Mutations in a nanobody designed against the flagellar secretion chaperone FliS

The target was the flagellar secretion chaperone FliS from Betaproteobacteria.

Target sequence: MNMTAAIKAYSNVAIESKTHSSDPHKLILMLYQGALLSIASAKNQMMRNEIAAKGKSISQAIAIINEGLKASLDMKVGAPLVQNLSDLYDYMCQRLLVANMKNDTAILDEVSTLLIDLRGAWEGIRPIEARPQTNSPQQPAAKMPLVYGRM

Starting nanobody sequence: EVQLVESGGGLVQPGGSLRLSCAASGRSIRHFYMAWYRQAPGKGRELVAGILTSRNTNYADSVKGRFTISRDNAKNTLYLQMNSLRPEDTAVYYCVAIGNLGYLLKGSGAEPIEYWGQGTLVTVSS

Backbone model:
């Protein structure tokens, strides 16, 4: 399987999940879940000596990380965080290539752990829905416009 | 919602060491990107070090090899170990928690949610 086919398949899922695809936060979480699932599949296929299927699953994980997660980053933001994330995604892809080459399930576990820990950052940062303003208490008279002009 | 309080600053001679701590309350830091920024007199704020929830780190070039950022999620605390201090390290050091990574995505238009501590002064004087 080539990376282009894997990306198109994953992109089609995001488009067909229309209510979720309009939420960038949910799209990123879907990509994390897809990569984790592909790595889990690769691990099972390694253990069953299914070499072709394992290679396909690892290629899919790499495509999701490189062409989904990394490609979604706006490197123009200029924050050191974005470069740190980009470098970590590159590291994961490099490790997955080594895992594929050596049939090393421990490396698959390493990358899964990194993805799980990073996914937590995306889950935990979801904005809290704003409650009605708790600022200055002029709101007890909210139905009356303040007509003092100094407003 | 997240309150951050730094401590451990002070006066130190060049070549000396300090360890800064940042105690967080209100929410757990385990899901936050955490960072140390500093502001020298008359200059803008600059990133010193950052640490992802995966514990992967990044450093400003000027502090690589001398400073170490770490987090203890169980104690809800962020640390900065500063070794081989130099006069140019003199600054107010701020602990920062960043809660909305959506602003890093292409076309998002999102704004970061940043929580800042009050800062702790580090003076390195010969």
């Amino acid at each position: 399987m080539n990376m282009t086919a894997a990306i198109k398949a994953y992109s089609n899922v995001a488009i067909e999940s229309k209510t979720h695809s309009s939420d960038p936060h949910k799209l990123i979480l879907m990509l994390y879940q897809g990569a984790l699932l592909s790595i889990a599949s690769a691990k099972n296929q390694m253990m069953r000596n299914e070499i072709a299927a394992k290679g396909k699953s690892i290629s899919q994980a790499i495509a999701i990380i490189n062409e989904g997660l990394k490609a979604s980053l706006d490197m123009k933001v200029g924050a050191p965080l974005v470069q740190n994330l980009s470098d970590l995604y590159d590291y994961m892809c490099q490790r997955l290539l080594v895992a594929n080459m050596k049939n090393d399930t421990a490396i698959l576990d390493e990358v899964s752990t990194l993805l799980i820990d990073l996914r937590g950052a995306w889950e935990g940062i979801r904005p809290i829905e704003a409650r009605p303003q708790t600022n200055s208490p002029q709101q007890p008279a909210a139905k009356m416009p303040l007509v003092y002009g100094r407003m | 919602e997240v309150q951050l309080v730094e401590s451990g600053g002070g006066l130190v001679q060049p070549g000396g060491s300090l360890r800064l701590s940042c105690a967080a309350s209100g929410r757990s830091i385990r899901h936050f990107y955490m960072a140390w920024y500093r502001q020298a007199p008359g200059k803008g704020r600059e990133l010193v070090a950052g640490i992802l929830t995966s514990r992967n780190t990044n450093y400003a070039d000027s502090v690589k090899g001398r400073f170490t950022i770490s987090r203890d999620n169980a104690k809800n605390t962020l640390y900065l170990q500063m070794n081989s201090l130099r006069p140019e390290d003199t600054a107010v050091y701020y602990c920062v928690a960043i809660g909305n990574l959506g602003y890093l995505l292409k076309g998002s238009g999102a704004e970061p949610i940043e929580y800042w501590g009050q800062g702790t002064l580090v003076t390195v004087s010969s």

All structures and mutational effects described here came from computation rather than from experiment.

Trial 1 combined Tyr33→Pro in CDR1, Leu52→Pro and Thr53→Ser in CDR2, and Gly99→Ala in CDR3, and it ranked worse than the starting nanobody, which remained the parent sequence. In the parent, Tyr33 lay against target Leu81, Leu52 touched target Leu81 and Asn84, and Gly99 only grazed target Ile125. Thr53 met target Ala121 and hydrogen-bonded to the backbone of target Asp117. The variant could not be placed reliably on FliS. The prolines may have distorted the backbone while removing nonpolar contacts, but no single mutation could be blamed.

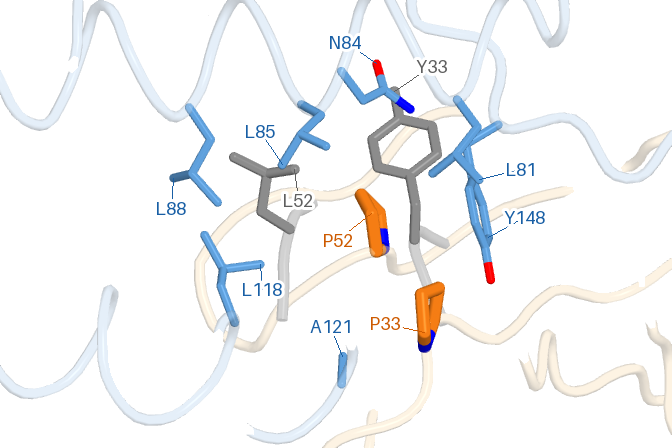
Leu52→Pro and Tyr33→Pro near target Leu81, Asn84 and Leu85, with old side chains in gray, new ones in orange and target residues in blue. Each close-up shows one of several predicted models, with close polar atoms joined by dashes; the text goes by what most predictions agree on, which may be fewer bonds.

In trial 2, Tyr33→Met alone was disfavored by the calculation. Methionine is hydrophobic, but it replaced the flat ring that had rested on target Leu81 with a flexible chain. No dependable model of the complex emerged, suggesting that hydrophobicity alone was insufficient here.

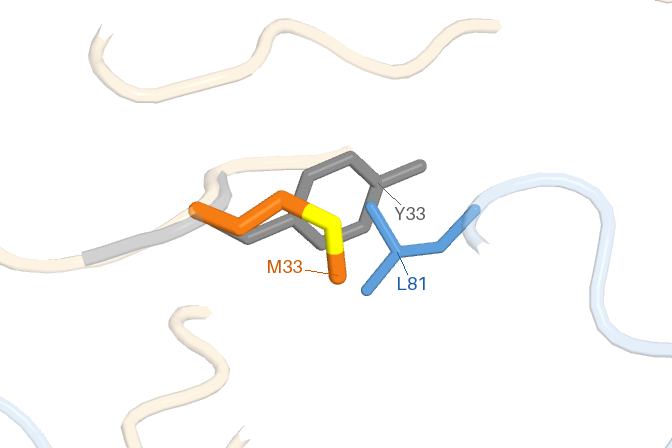
Tyr33→Met beside target Leu81, with the variant superimposed on the parent's pose.

Trial 3, Tyr33→Trp, also ranked worse than the parent sequence. Tryptophan kept an aromatic ring available for target Leu81, yet the binding mode was again uncertain. Taken with the methionine result, this suggested that the site suited the particular size and shape of tyrosine.

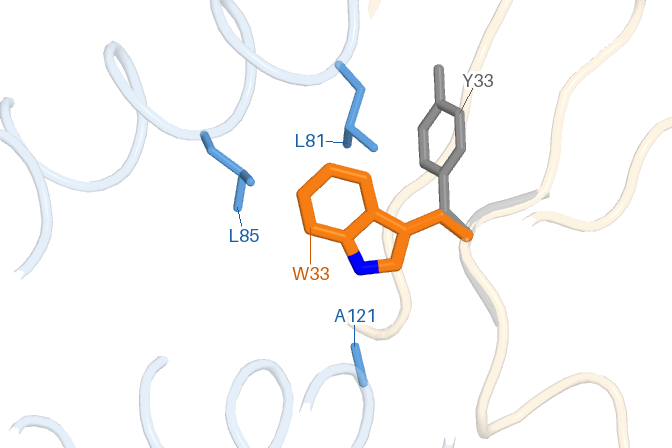
Tyr33→Trp overlaid on the parent's pose, near target Leu81, Leu85 and Ala121.

The CDR3 mutation Leu105→Gly, in trial 4, was expected to reduce affinity. Leu105 had occupied a largely nonpolar patch formed by target Pro24, Ile28, Ser72 and Trp122. Glycine would leave that patch uncovered and loosen the loop, which may explain why the variant found no well-defined position.

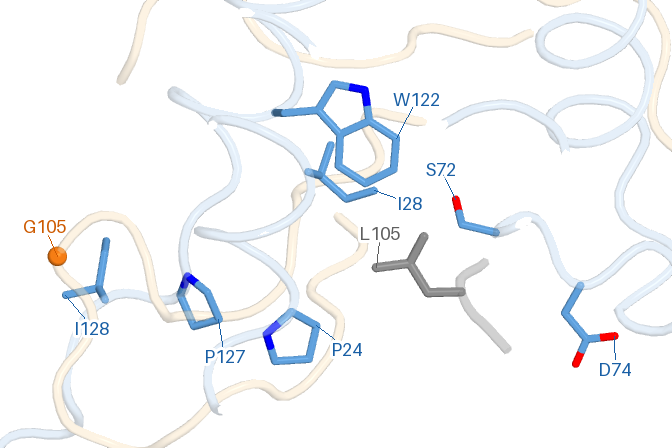
Leu105→Gly overlaid on the parent's pose, among target Pro24, Ile28, Ser72 and Trp122.

Trial 5 introduced Leu52→Thr, which was expected to hurt. The leucine had reached from CDR2 to target Leu81 and Asn84, and a shorter, more polar threonine would probably cover this helical surface less well. The variant's own contacts could not be established.

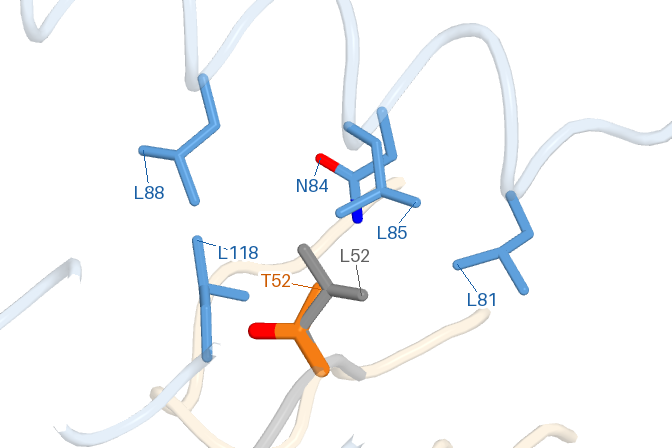
Leu52→Thr superimposed on the parent's pose, near target Leu81, Asn84 and Leu85.

The calculation disfavored Leu104→Tyr in trial 6. In the parent sequence, this CDR3 residue formed a backbone-to-backbone hydrogen bond with target Asp74 and set its side chain against target Leu81 and Val82. The larger tyrosine may have fitted that space poorly, although there was no trustworthy model of the complex to confirm it.

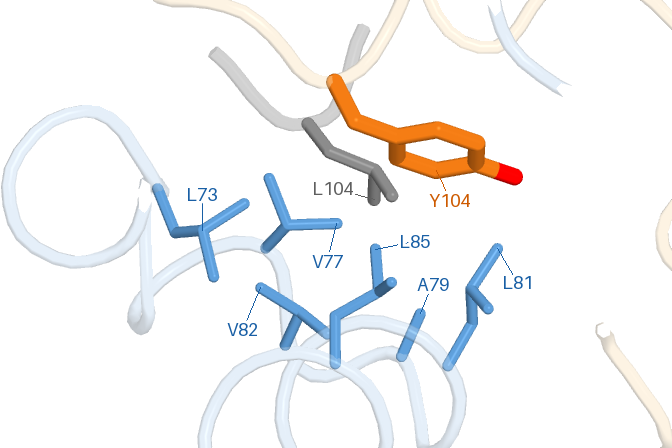
Leu104→Tyr overlaid on the parent's pose, beside target Val77, Ala79, Leu81 and Val82.

With Leu105→Asp, trial 7 ranked worse. The mutation offered a carboxylate to the patch where leucine had met target Pro24, Ile28, Ser72 and Trp122, and no reliable binding mode resulted. Burying a charge without a partner is costly, and aspartate, like glycine, presumably lacked the nonpolar bulk that this patch called for.

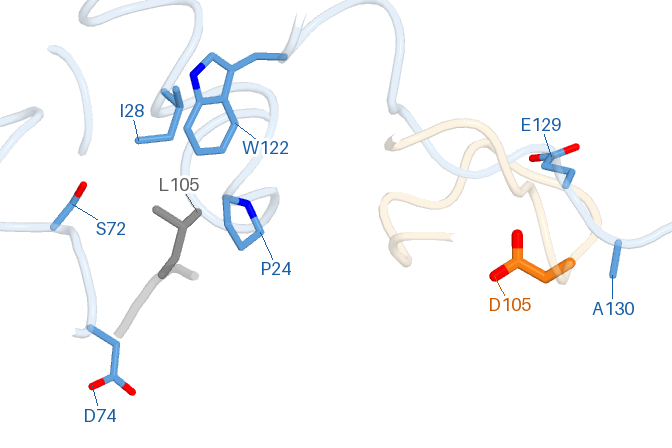
Leu105→Asp superimposed on the parent's pose, among target Pro24, Ile28, Ser72 and Trp122.

In trial 8, Lys106→Gly was expected to reduce affinity, so the starting design remained the parent sequence. Lys106 in CDR3 had run along target Ser72, Leu73 and Asp74, with a hydrogen bond to the backbone of target Ala71 and a backbone-to-backbone bond to Ser72. The variant's placement was uncertain. Glycine can still form backbone bonds, so the likelier costs were the missing side chain and the added flexibility.

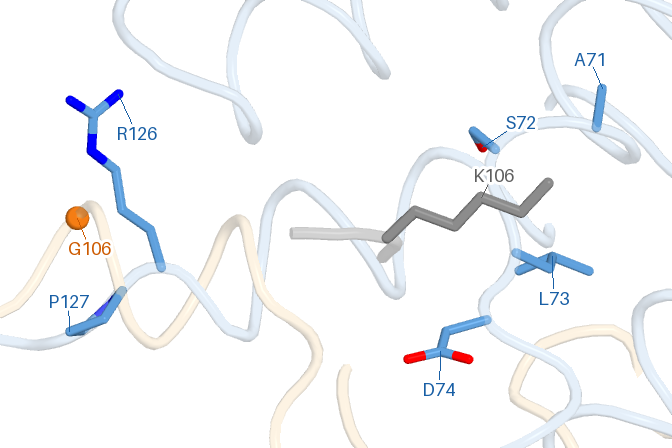
Lys106→Gly overlaid on the parent's pose, alongside target Ala71, Ser72, Leu73 and Asp74.

Trial 9 introduced Leu105→Ile, which ranked far better and gave the new parent sequence. Isoleucine kept the contacts with target Pro24, Ile28 and Trp122 but not the one with Ser72. The nanobody shifted on FliS, its His31 and Thr53 lost their hydrogen bonds to the backbones of target Gly120 and Asp117, respectively, and its Leu52 left target Asn84. These losses did not explain so large a gain. One possibility is that the β-branched side chain steadied CDR3 while preserving the nonpolar bulk that glycine and aspartate had removed.

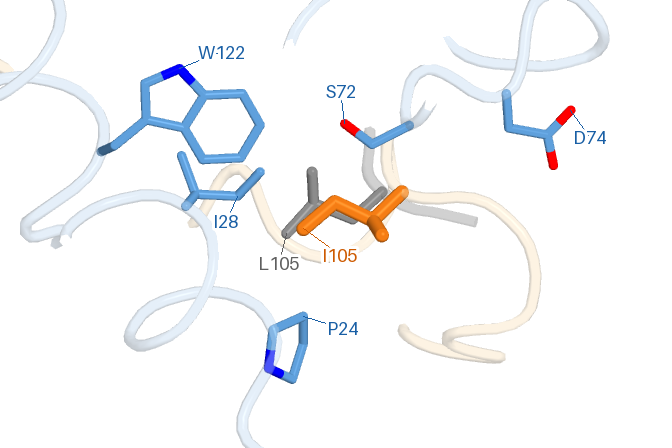
Leu105→Ile with target Pro24, Ile28, Ser72 and Trp122.

The same exchange in CDR2, Leu52→Ile, was disfavored in trial 10. In the new parent sequence, Leu52 touched target Leu81, Leu85 and Ala121. Isoleucine retained the first two and traded Ala121 for target Leu118 as the nanobody moved. Since threonine had also ranked worse, β-branching may be poorly suited to position 52.

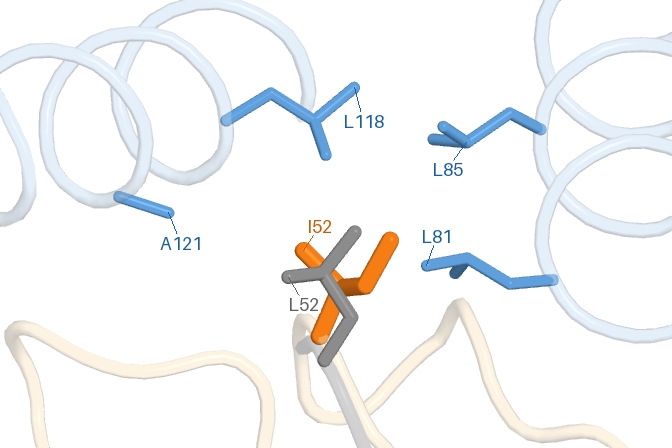
Leu52→Ile with target Leu81, Leu85, Leu118 and Ala121.

Trial 11 combined Thr53→Ile and Asn56→Leu in CDR2 with Gly102→Val and Glu111→Lys in CDR3; the set was expected to enhance affinity and was carried forward. Ile53 lay against target Asp117 and Leu118, as threonine had. Leu56 gave up the asparagine's hydrogen bond to the backbone of target Asn84, but still touched that residue and also reached target Leu85 and Leu88. Val102 rested on target His25, whereas glycine had only brushed target His25 and Trp122. Position 111 had no consistent contact before or after. In the shifted complex, nanobody His31 regained its bond to the backbone of target Gly120, and Leu52 lost contact with target Leu85. Broader nonpolar coverage of the target helices was a plausible cause of the gain, but none of the mutations was tested alone.

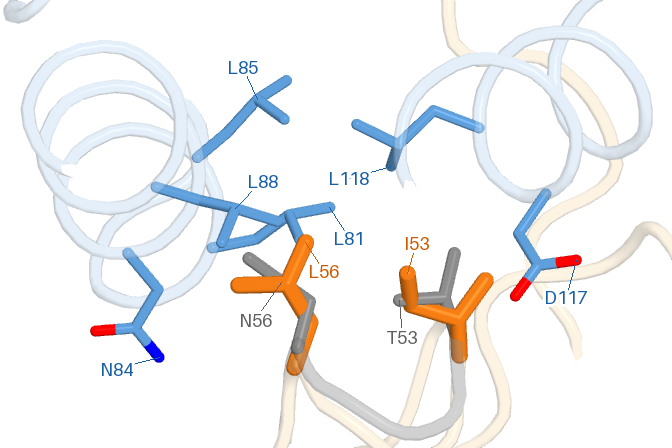
Asn56→Leu and Thr53→Ile with target Asn84, Leu85, Leu88, Asp117 and Leu118.

Leu104→Tyr recurred in trial 12 and ranked far worse than the updated parent sequence. Tyrosine preserved the backbone bond to target Asp74 and the contacts with target Leu81 and Val82, and added target Val77 and Ala79. The nanobody also moved, bringing its Val102, Ile105 and Ser108 against target Trp122, Ser72 and Pro24, respectively. The added contacts did not account for the outcome. Tyrosine had now been disfavored in two backgrounds, perhaps because its ring could be accommodated only at the expense of the overall fit.

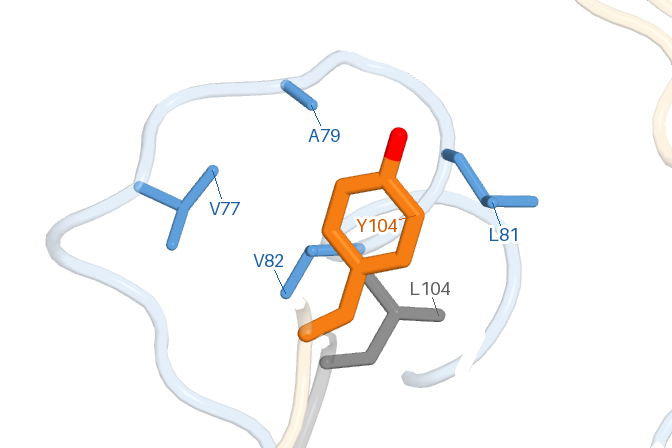
Leu104→Tyr with target Val77, Ala79, Leu81 and Val82, the parent nanobody superimposed on the new pose.

In trial 13, the CDR2 mutation Ser54→Glu was favored by the calculation and joined the parent sequence. Neither serine nor glutamate made a persistent contact with FliS in this background. The binding position changed, and nanobody His31 no longer rested on target Gly120. The contacts left the gain unexplained, though an indirect effect of charge or loop conformation was possible.

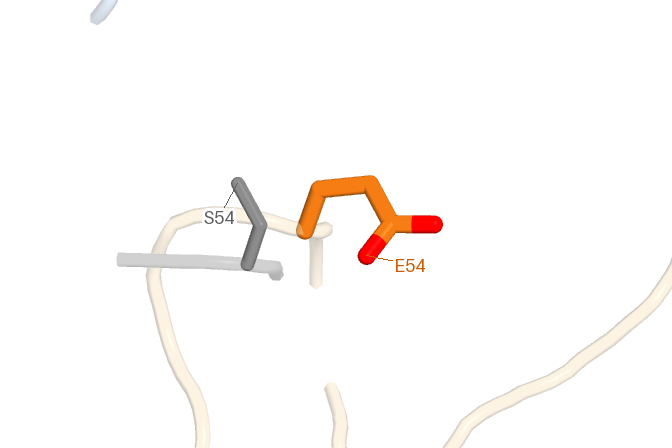
Ser54→Glu, with no target residue near enough to be shown.

Trial 14 joined His31→Phe, Phe32→Tyr and Tyr33→Glu in CDR1 with Ile53→Leu in CDR2, a combination expected to reduce affinity sharply and not retained. His31 had touched target Gly124 and hydrogen-bonded to its backbone, whereas phenylalanine, whose side chain cannot form such a bond, only skimmed target Gly120 and Ala121. Position 32 lost its marginal contact with target Ile125. Glu33 still met target Leu81, but set a charged group beside a nonpolar side chain. Leu53 kept target Asp117 and lost Leu118. As the nanobody shifted, its Arg27 bonded to the backbone of target Gly124 and its Leu52 separated from target Ala121. Poorer nonpolar packing and the loss of histidine may both have contributed, but their effects could not be separated.

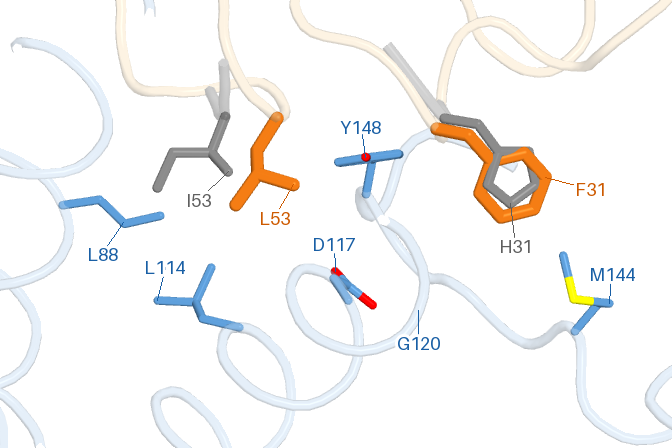
His31→Phe and Ile53→Leu with target Leu88, Leu114, Asp117 and Gly120, the parent nanobody superimposed on the new pose.

In trial 15, Arg55→Pro, Leu56→Phe and Thr57→Pro in CDR2, together with Gly99→Arg in CDR3, ranked far worse, leaving the parent sequence unchanged. Pro55 lost the arginine's contact with target Leu114. Phe56 kept target Leu88, reached target Tyr91 and Leu114, and hydrogen-bonded through its backbone to target Asn84, but no longer lay against Asn84 or Leu85. Positions 57 and 99 stayed at the fringe of the interface. In the altered complex, nanobody His31 moved from target Gly124 to Gly120 and Ala121, and Leu52 gained target Leu118. Two closely spaced prolines may have strained CDR2, although the trial isolated no single cause.

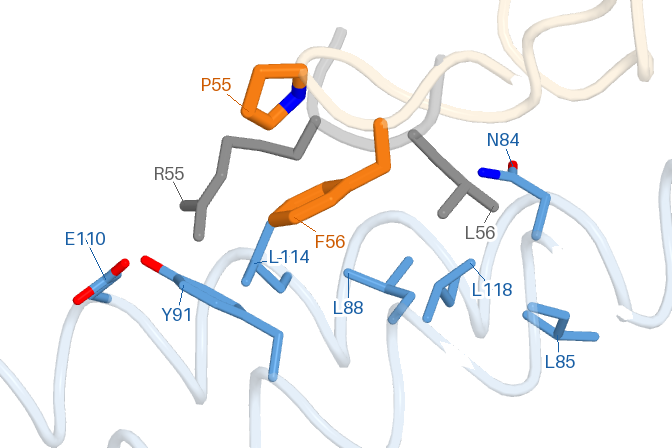
Leu56→Phe and Arg55→Pro with target Asn84, Leu85, Leu88, Tyr91 and Leu114.

The best design overall was that of trial 13, carrying Thr53→Ile, Ser54→Glu, Asn56→Leu, Gly102→Val, Leu105→Ile and Glu111→Lys. It ranked far better than the starting nanobody, and its interface was predicted with confidence.

Final nanobody sequence: EVQLVESGGGLVQPGGSLRLSCAASGRSIRHFYMAWYRQAPGKGRELVAGILIERLTNYADSVKGRFTISRDNAKNTLYLQMNSLRPEDTAVYYCVAIGNLVYLIKGSGAKPIEYWGQGTLVTVSS

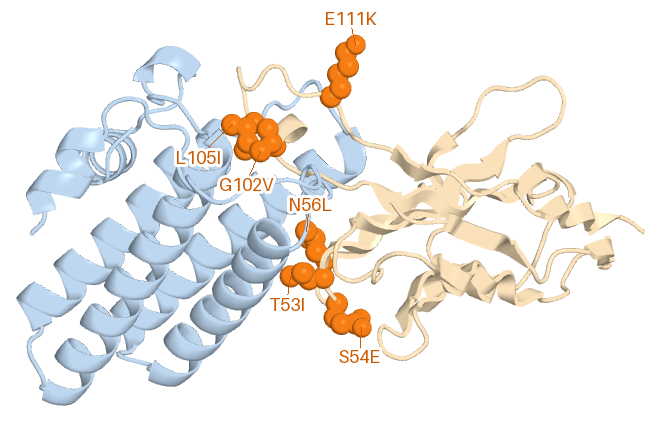
The whole final complex, with FliS in pale blue, the nanobody in pale orange and the side chains that differ from the start as orange spheres.

The predictions favored a binder that covered the nonpolar helical surfaces of FliS with closely fitting side chains and hydrogen-bonded to the backbone of target Ala71, Ser72 and Asp74. In CDR3, this meant leucine at 104 against target Leu81 and Val82, lysine at 106 along target residues 71 to 74, and isoleucine at 105 against target Ile28 and Trp122, the clearest single gain. Around target Leu81, tyrosine was preferred at nanobody position 33 and leucine at 52. Nanobody Ile53, Leu56 and Val102, facing target Leu118, Leu85 and Leu88, and His25, respectively, were supported only as a group with Lys111, while Glu54 was favored without a steady contact. The calculations argued against glycine or aspartate at 105, glycine at 106, tyrosine at 104, methionine or tryptophan at 33, the β-branched threonine and isoleucine at 52, and the combinations that put prolines in CDR2 or replaced residues 31 to 33 together. Side-chain shape appeared to matter more than the number of target residues touched.